Client: The target is a YCII-related domain-containing protein. Where does my antibody Fv sit on it?

Target: MNQYLITAYDFTDEHALERRMAIRPHHLDGASALKANGNFILGGAMLNDEGKMIGSTMVLQFETEEELEAWKQGEPYITQKVWETVDVKPFKVATVS

Starting Fv: VH: EVQLQESGAELMKPGASVKISCKATGYSITDYAMEWIKQRPGHSLEWIGEIWAKVNYTYYNEKVKGKVTFTADASSNTAYMQLSSLTSEDSAVYYCARKDRGFDYWGQGTTLTVSS VL: DIELTQSPATLSVTPGDSVSLSCRASQSIFASLHWYQQKSHESPRLLIKYASQLESGIPSRFSGSGSGTDFTLSINSVETEDFGVYFCQQAFGLQFTFGGGTKLDIK

A model of the two together, with the target as the first chain:
């Protein structure tokens, strides 16, 4: 499988955090489905100095770029405008003993 | 032991409104979304929508937008669904369900009959 | 909307038979599929999450498989308590849908 590093930053409008928290259960359901399918390696929220969520980092894997694009089309944080920017780069998880 | 107790059966006339309640015990309704599902006799399950009471977030099936309103009262641990402008097509059993990834606990169902 | 097509519509079996029920999605939903059982005059009961994860309290004779668009619920050695209707449900994105159901009848 091809591995990808996804770095996403939230919108910064007055309601951005409220919107993230409302949509977060759906985002986590999607991550659980990816994990069940072998596509999820890790993920988490990026925090500011006050401990508030301002973005997300994920490491996902897919067999094709077409699957990656299908994930984007269904990702609630994208479709419901939680993430303003989404950067996707090829990635390789290191093996550490 | 998680339980969802719905309000009793309703017999309504066309054009009226009805409010169905779903009282949760064994957990707080602020911790999980509450889902609402319709089932007409001999038909499949139809998802109506959900409410996340902690943030008062509601999301509706597009087919029922304007027909249905969800509310919740955290102090009584109860979710509500209001149906307006009732027609015979609204005659069905209505379930509430808790979402913890899947719909893991369901109410007993509220039978709504709309007849002239 | 993502459509789910369940087949067959009805399946008649004798207790002890093993069966497989099909659910097909109109587009890839990865593993975002759940299975429910509904017995006559009862509320639905969650059986399987994310295509293959057995819900706590569900007998091990139930299993699920598949990903993408094709999913299967299997019951190994059907028991008399298993008769009823089985629904698949997709949870990809925010608009959830159910399949039409497969009725499991005694032969």
């Amino acid at each position: 499988m091809n591995q990808y590093l996804i770095t996403a930053y939230d919108f910064t409008d007055e309601h951005a955090l409220e919107r993230r928290m409302a949509i977060r259960p759906h985002h986590l359901d999607g991550a659980s489905a990816l994990k069940a399918n072998g596509n999820f390696i890790l993920g988490g929220a990026m925090l500011n100095d006050e401990g508030k969520m301002i973005g997300s980092t994920m490491v996902l894997q897919f067999e094709t770029e077409e699957e990656l694009e299908a994930w984007k089309q269904g990702e609630p944080y994208i479709t419901q405008k939680v993430w303003e920017t989404v950067d996707v780069k090829p990635f390789k998880v290191a093996t550490v003993s | 032991e998680v339980q969802l107790q719905e309000s009793g059966a309703e017999l309504m006339k066309p054009g009226a409104s009805v409010k169905i309640s779903c009282k949760a015990t064994g957990y707080s309704i602020t911790d999980y979304a509450m889902e609402w599902i319709k089932q007409r006799p001999g038909h499949s399950l139809e998802w109506i929508g959900e409410i996340w009471a902690k943030v008062n977030y509601t999301y509706y099936n597009e087919k029922v937008k304007g027909k249905v309103t969800f509310t919740a009262d955290a102090s009584s641990n109860t979710a509500y669904m209001q149906l307006s402008s009732l027609t015979s097509e609204d005659s069905a059993v209505y379930y509430c369900a808790r979402k913890d990834r899947g719909f893991d606990y369901w109410g007993q169902g509220t039978t709504l009959t709309v007849s002239s | 909307d993502i459509e789910l097509t369940q087949s067959p519509a009805t399946l008649s079996v004798t207790p002890g038979d093993s069966v497989s029920l099909s659910c097909r999605a109109s587009q890839s939903i990865f593993a975002s599929l759940h299975w429910y059982q509904q017995k006559s005059h009862e509320s639905p009961r969650l059986l399987i999450k994310y295509a293959s994860q057995l819900e706590s309290g569900i007998p091990s004779r139930f299993s699920g498989s598949g990903s993408g668009t094709d999913f299967t619920l299997s019951i190994n050695s059907v028991e008399t308590e298993d008769f009823g209707v089985y629904f698949c449900q997709q949870a990809f994105g925010l608009q959830f849908t159910f399949g039409g159901g497969t009725k499991l009848d005694i032969k």

Consultant: On a mostly helical surface, formed chiefly by target residues from Met21 to Asn39 and from Phe62 to Gln80. Every structure and binding effect I describe is computed rather than measured. Numbering runs sequentially along each chain, not by an antibody scheme, and binder residues are marked VH or VL.

Client: For the first round, rate glutamine in place of VL Phe96 as positive, negative or null for affinity.

Consultant: Null, the prediction says. This CDR-L3 phenylalanine only grazes target His26, and glutamine makes no lasting contact, so there seems little to lose. The parent sequence, meaning the best design so far, stays unchanged.

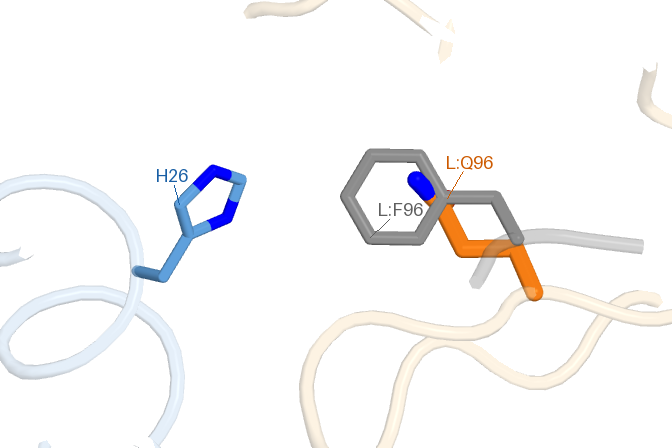
Glutamine (orange) in place of VL Phe96 (gray), with target His26 (blue). In every panel, a dashed line is a polar contact in that particular model; the text follows the consensus of the predictions, so the two can differ.

Client: Where does threonine in place of VL Ala31 land relative to the parent sequence?

Consultant: Below it in predicted affinity. This CDR-L1 alanine rests against target Ala36 and Asn37. Threonine hydrogen-bonds to the backbone of target Ala33 but gives up Ala36, and neighbouring contacts shift. The new bond apparently doesn't pay for fitting in a larger side chain.

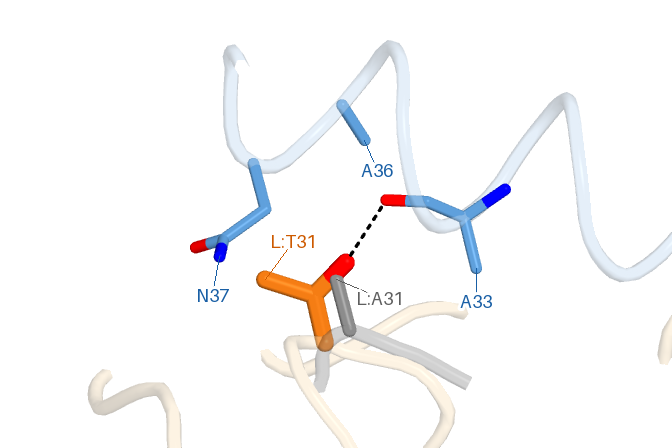
Threonine in place of VL Ala31, with target Ala33, Ala36 and Asn37.

Client: Does tyrosine in place of VH Trp52 make a stronger or weaker binder?

Consultant: Stronger, as modelled, and it joins the parent sequence. Both rings lie against target Pro25 from CDR-H2, a common pairing of aromatic and proline. The smaller ring may fit more comfortably, but the contacts don't explain the gain.

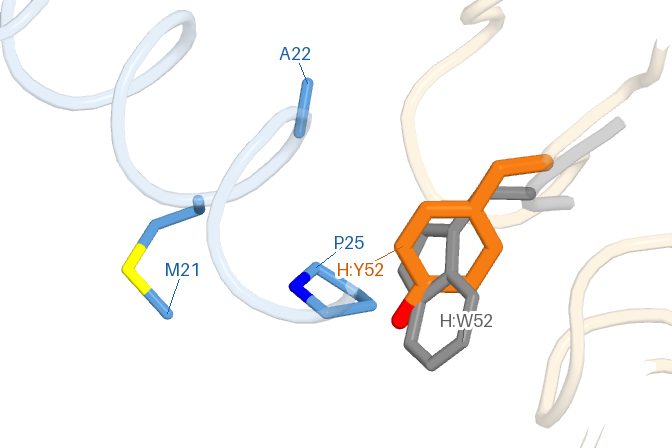
Tyrosine in place of VH Trp52, with target Met21, Ala22 and Pro25.

Client: Categorise isoleucine in place of VH Val55: affinity-enhancing, reducing or neutral.

Consultant: Affinity-reducing, by prediction, so valine stays. This CDR-H2 valine touches target Ala22, whereas isoleucine meets Pro25 instead. The extra carbon may push the side chain out of a snug position.

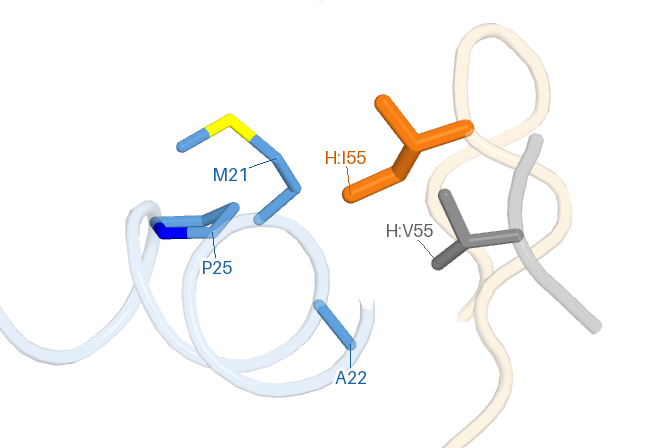
Isoleucine in place of VH Val55, with target Met21, Ala22 and Pro25.

Client: Does leucine in place of VL Tyr50 hurt binding?

Consultant: No, predicted binding is essentially unchanged, and tyrosine stays. From CDR-L2 it covers target Ser32, Ala33 and Ala36. Leucine keeps both alanines while VH Arg101 picks up the serine, so an aliphatic side chain seems adequate here.

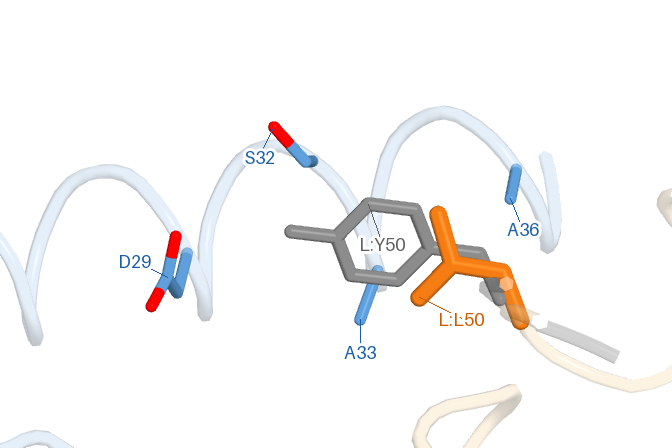
Leucine in place of VL Tyr50, with target Asp29, Ser32, Ala33 and Ala36.

Client: How would you rate leucine in place of VL Phe92 for affinity?

Consultant: Negative, on the prediction. The CDR-L3 ring lies over target Gly74, while leucine finds no stable contact, and VL Phe30 loses target Glu67. Glycine leaves the backbone exposed, which a broad, flat ring probably covers better.

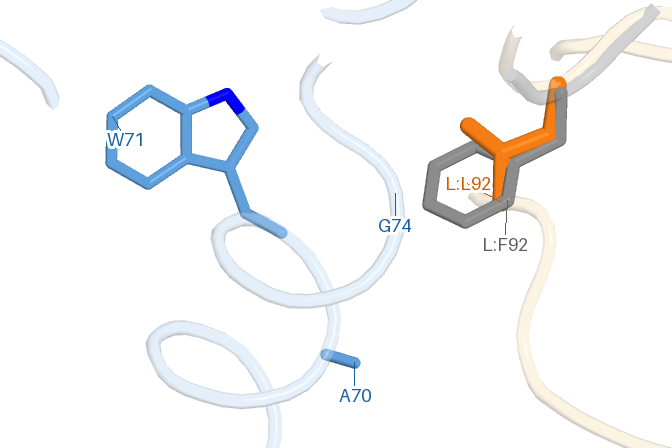
Leucine in place of VL Phe92, with target Ala70, Trp71 and Gly74.

Client: Where does arginine in place of VL Ser32 land?

Consultant: Far below the parent sequence in predicted binding. This small CDR-L1 serine just brushes target Ala33. With arginine the complex can't be placed reliably, so I can't describe new contacts. There may simply be no room for a long, charged side chain.

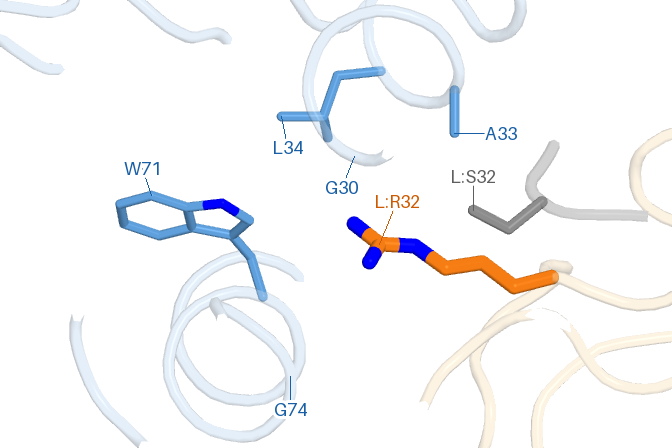
Arginine in place of VL Ser32, with target Gly30, Ala33, Leu34, Trp71 and Gly74.

Client: Is the binder stronger or weaker with isoleucine in place of VL Tyr50?

Consultant: Neither, it is computed to be about on par, and isn't adopted. Isoleucine keeps target Ala33 but lets go of the target's Ser32 and Ala36. Together with the leucine round, that suggests a position tolerant of different hydrophobic shapes.

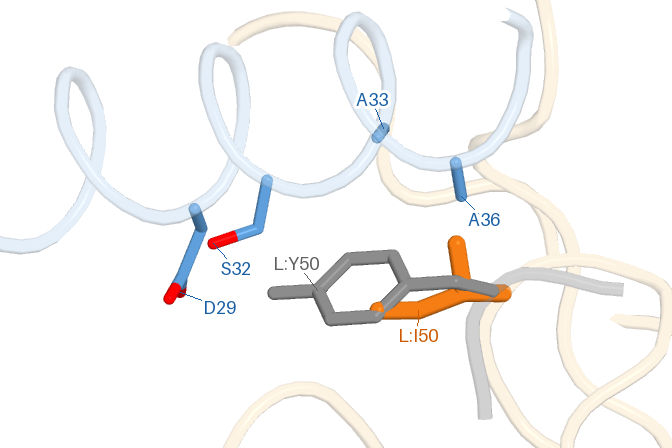
Isoleucine in place of VL Tyr50, with target Asp29, Ser32, Ala33 and Ala36.

Client: How do you categorise histidine in place of VL Phe30?

Consultant: Strongly affinity-reducing, as modelled. In the parent sequence, this CDR-L1 ring nestles among target Leu34, Asn37, Phe62, Glu67, Ala70 and Trp71. Histidine keeps Ala70 and Trp71 and hydrogen-bonds to the Glu67 backbone but loses the rest, and VL Ala31 parts from target Ala36. A smaller, polar ring is probably a poor filling for this largely hydrophobic pocket.

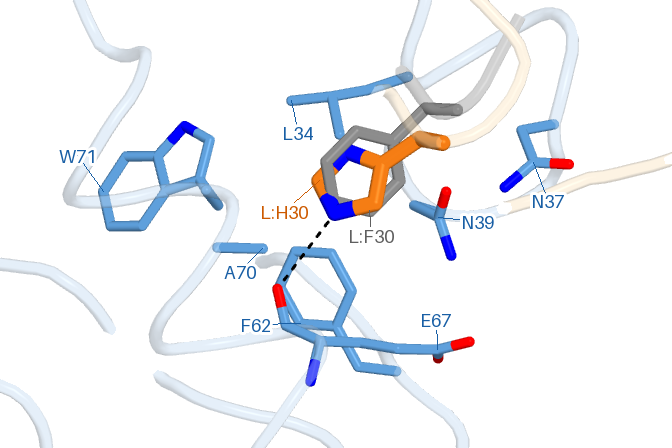
Histidine in place of VL Phe30, with target Leu34, Asn37, Phe62, Glu67, Ala70 and Trp71.

Client: Does proline in place of VH Arg101 hurt binding?

Consultant: No, expected binding is about the same, and the parent sequence stands. Either residue in this CDR-H3 position only skims target Asp29, so the arginine's charge seems to contribute little. With proline, VL Tyr50 gains a hydrogen bond to that aspartate's backbone, without evident benefit.

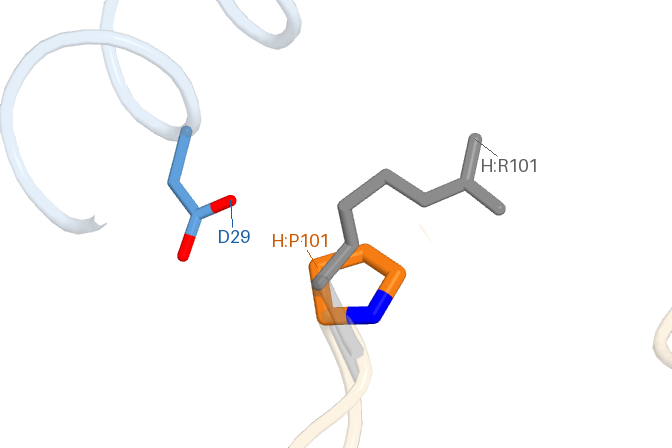
Proline in place of VH Arg101, with target Asp29.

Client: Rate proline in place of VL Gln95: positive, negative or null?

Consultant: Negative for predicted affinity. Neither residue holds a contact with the target, yet VL Leu94 loses target Pro76, VL Phe30 loses target Asn37, and VL Ala31 loses target Ala36. Proline restricts the backbone, so it may reshape CDR-L3 and disturb how VL sits.

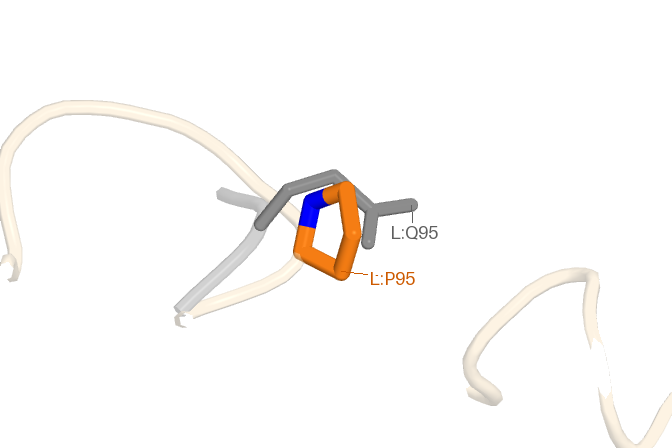
Proline in place of VL Gln95, with no target residue near enough to draw.

Client: Where does valine in place of VL Ala31 fall against the parent sequence?

Consultant: Below it, as computed. Valine keeps target Asn37 but trades the target's Ala36 for its Ala33, and VL Phe30 loses target Asn37. Valine and threonine both branch next to the backbone and both fare worse, which suggests a space best suited to alanine.

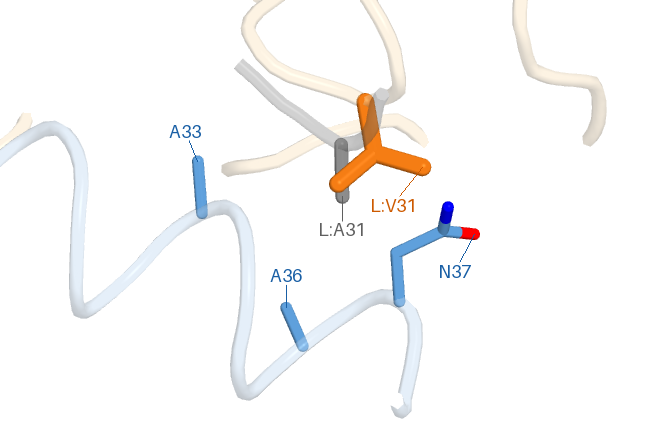
Valine in place of VL Ala31, with target Ala33, Ala36 and Asn37.

Client: Stronger or weaker with phenylalanine in place of VH Lys99?

Consultant: Stronger, by prediction, and the mutation is carried forward. The CDR-H3 lysine has a hydrogen bond to target His26 and a salt bridge with Asp29. Phenylalanine leans against both instead. Meanwhile VH Glu50 settles against target His26 and VL Tyr50 hydrogen-bonds to target Asp29, though VL Ala31 loses target Ala36. Burying lysine means stripping water from its charge, so a ring may cost less while neighbours satisfy the polar groups.

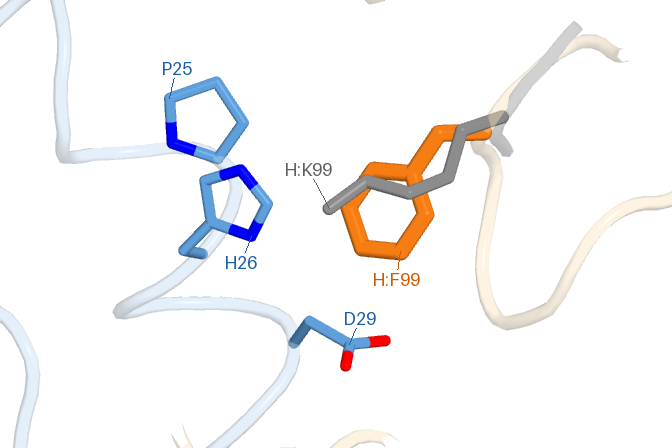
Phenylalanine in place of VH Lys99, with target Pro25, His26 and Asp29.

Client: Which category fits tyrosine in place of VL Gly93?

Consultant: Affinity-reducing, in the prediction. This CDR-L3 glycine lightly touches target His26, Gly74 and Pro76. Tyrosine presses against target Gln73 and Gly74, and contacts grow elsewhere too, so they don't explain the loss. Perhaps the loop needs glycine's backbone freedom.

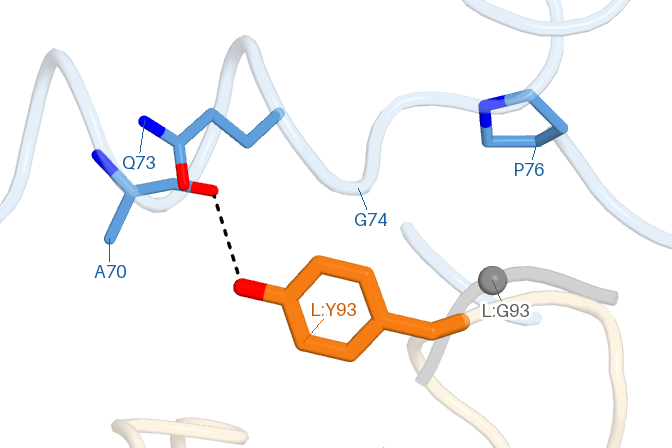
Tyrosine in place of VL Gly93, with target Ala70, Gln73, Gly74 and Pro76.

Client: Does leucine in place of VH Ala33 hurt binding?

Consultant: No, it is predicted to help, and it enters the parent sequence. The CDR-H1 alanine makes no lasting contact, whereas leucine reaches target Pro25 and His26. VH Phe99 gives up that histidine, but filling an empty space probably outweighs the loss.

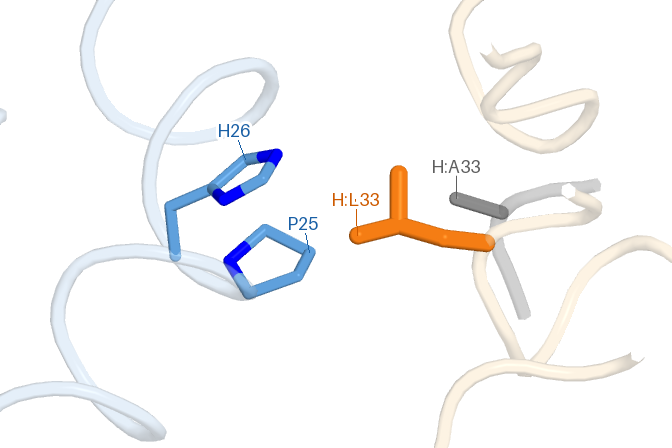
Leucine in place of VH Ala33, with target Pro25 and His26.

Client: What is your rating for histidine in place of VH Tyr57?

Consultant: Null for computed affinity, so tyrosine remains. From CDR-H2 it touches target Ala22 and Ile23, and histidine retains only Ala22. The Ile23 contact therefore looks dispensable.

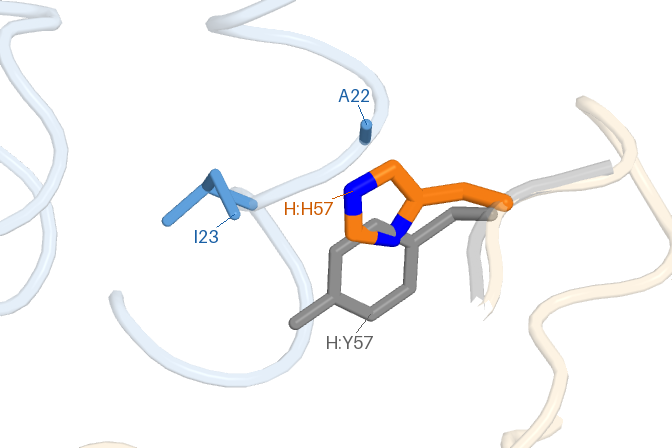
Histidine in place of VH Tyr57, with target Ala22 and Ile23.

Client: Where does isoleucine in place of VH Leu33 land?

Consultant: On par with the parent sequence, as modelled, so leucine is kept. Isoleucine reaches the same target Pro25 and His26, and VH Phe99 regains the histidine. The exact branching seems unimportant here.

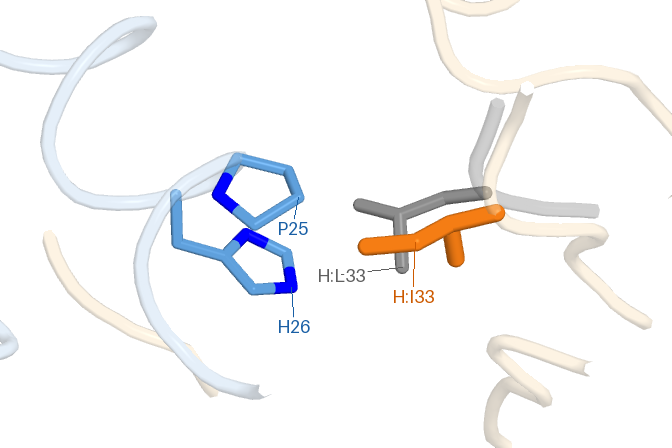
Isoleucine in place of VH Leu33, with target Pro25 and His26.

Client: Is the binder stronger or weaker with valine in place of VH Leu33?

Consultant: Neither, by prediction, and leucine stays. The shorter valine holds target Pro25 but not His26, which VH Phe99 takes up again. The two binder positions appear able to share the job of covering that histidine.

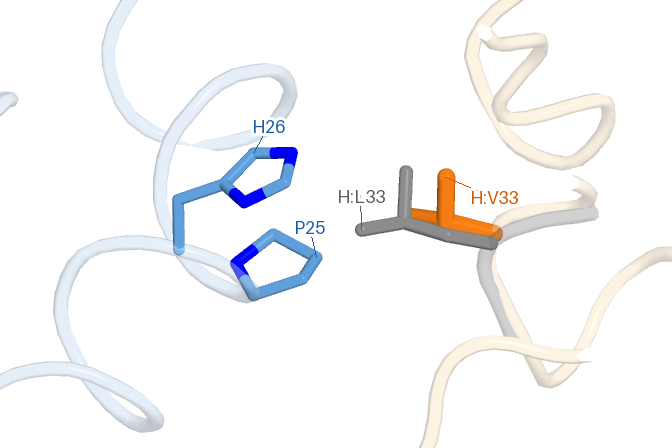
Valine in place of VH Leu33, with target Pro25 and His26.

Client: Which design comes out best overall?

Consultant: The one with tyrosine in place of VH Trp52, phenylalanine in place of VH Lys99 and leucine in place of VH Ala33, with VL unchanged. It is predicted to bind far better than the start, and its interface is modelled with confidence.

Final Fv: VH: EVQLQESGAELMKPGASVKISCKATGYSITDYLMEWIKQRPGHSLEWIGEIYAKVNYTYYNEKVKGKVTFTADASSNTAYMQLSSLTSEDSAVYYCARFDRGFDYWGQGTTLTVSS VL: DIELTQSPATLSVTPGDSVSLSCRASQSIFASLHWYQQKSHESPRLLIKYASQLESGIPSRFSGSGSGTDFTLSINSVETEDFGVYFCQQAFGLQFTFGGGTKLDIK

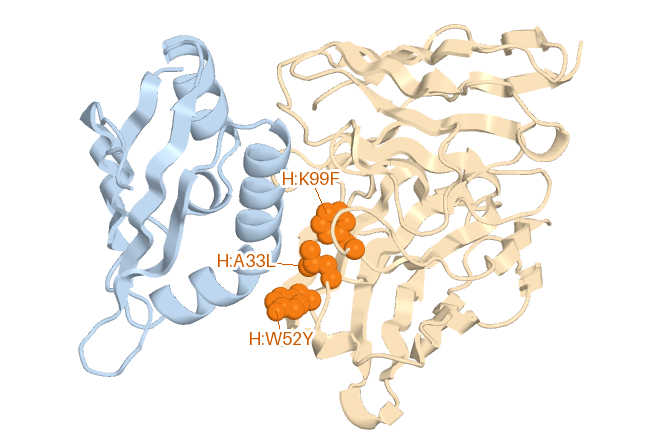
The final complex, with the target pale blue, the binder pale orange and the side chains that differ from the start as orange spheres.

Client: So what does this target want from a binder?

Consultant: Around target Pro25, His26 and Asp29, the predictions favor close, largely nonpolar cover: tyrosine at VH 52, phenylalanine at VH 99, and leucine, isoleucine or valine at VH 33. VH Glu50 and VL Tyr50 supply hydrogen bonds to the histidine and aspartate, respectively. On the VL side, they favor phenylalanine at 30, in the pocket by target Phe62 and Trp71, and at 92, over target Gly74.

VH 57, VH 101 and VL 96 tolerate the mutations tried. So does VL 50, although those rounds precede its hydrogen bond to the aspartate. The predictions argue against a polar ring at VL 30, leucine at VL 92, proline at VL 95, and added bulk at VL Ala31, VL Ser32, VL Gly93 or VH Val55, even where that bulk brings new contacts.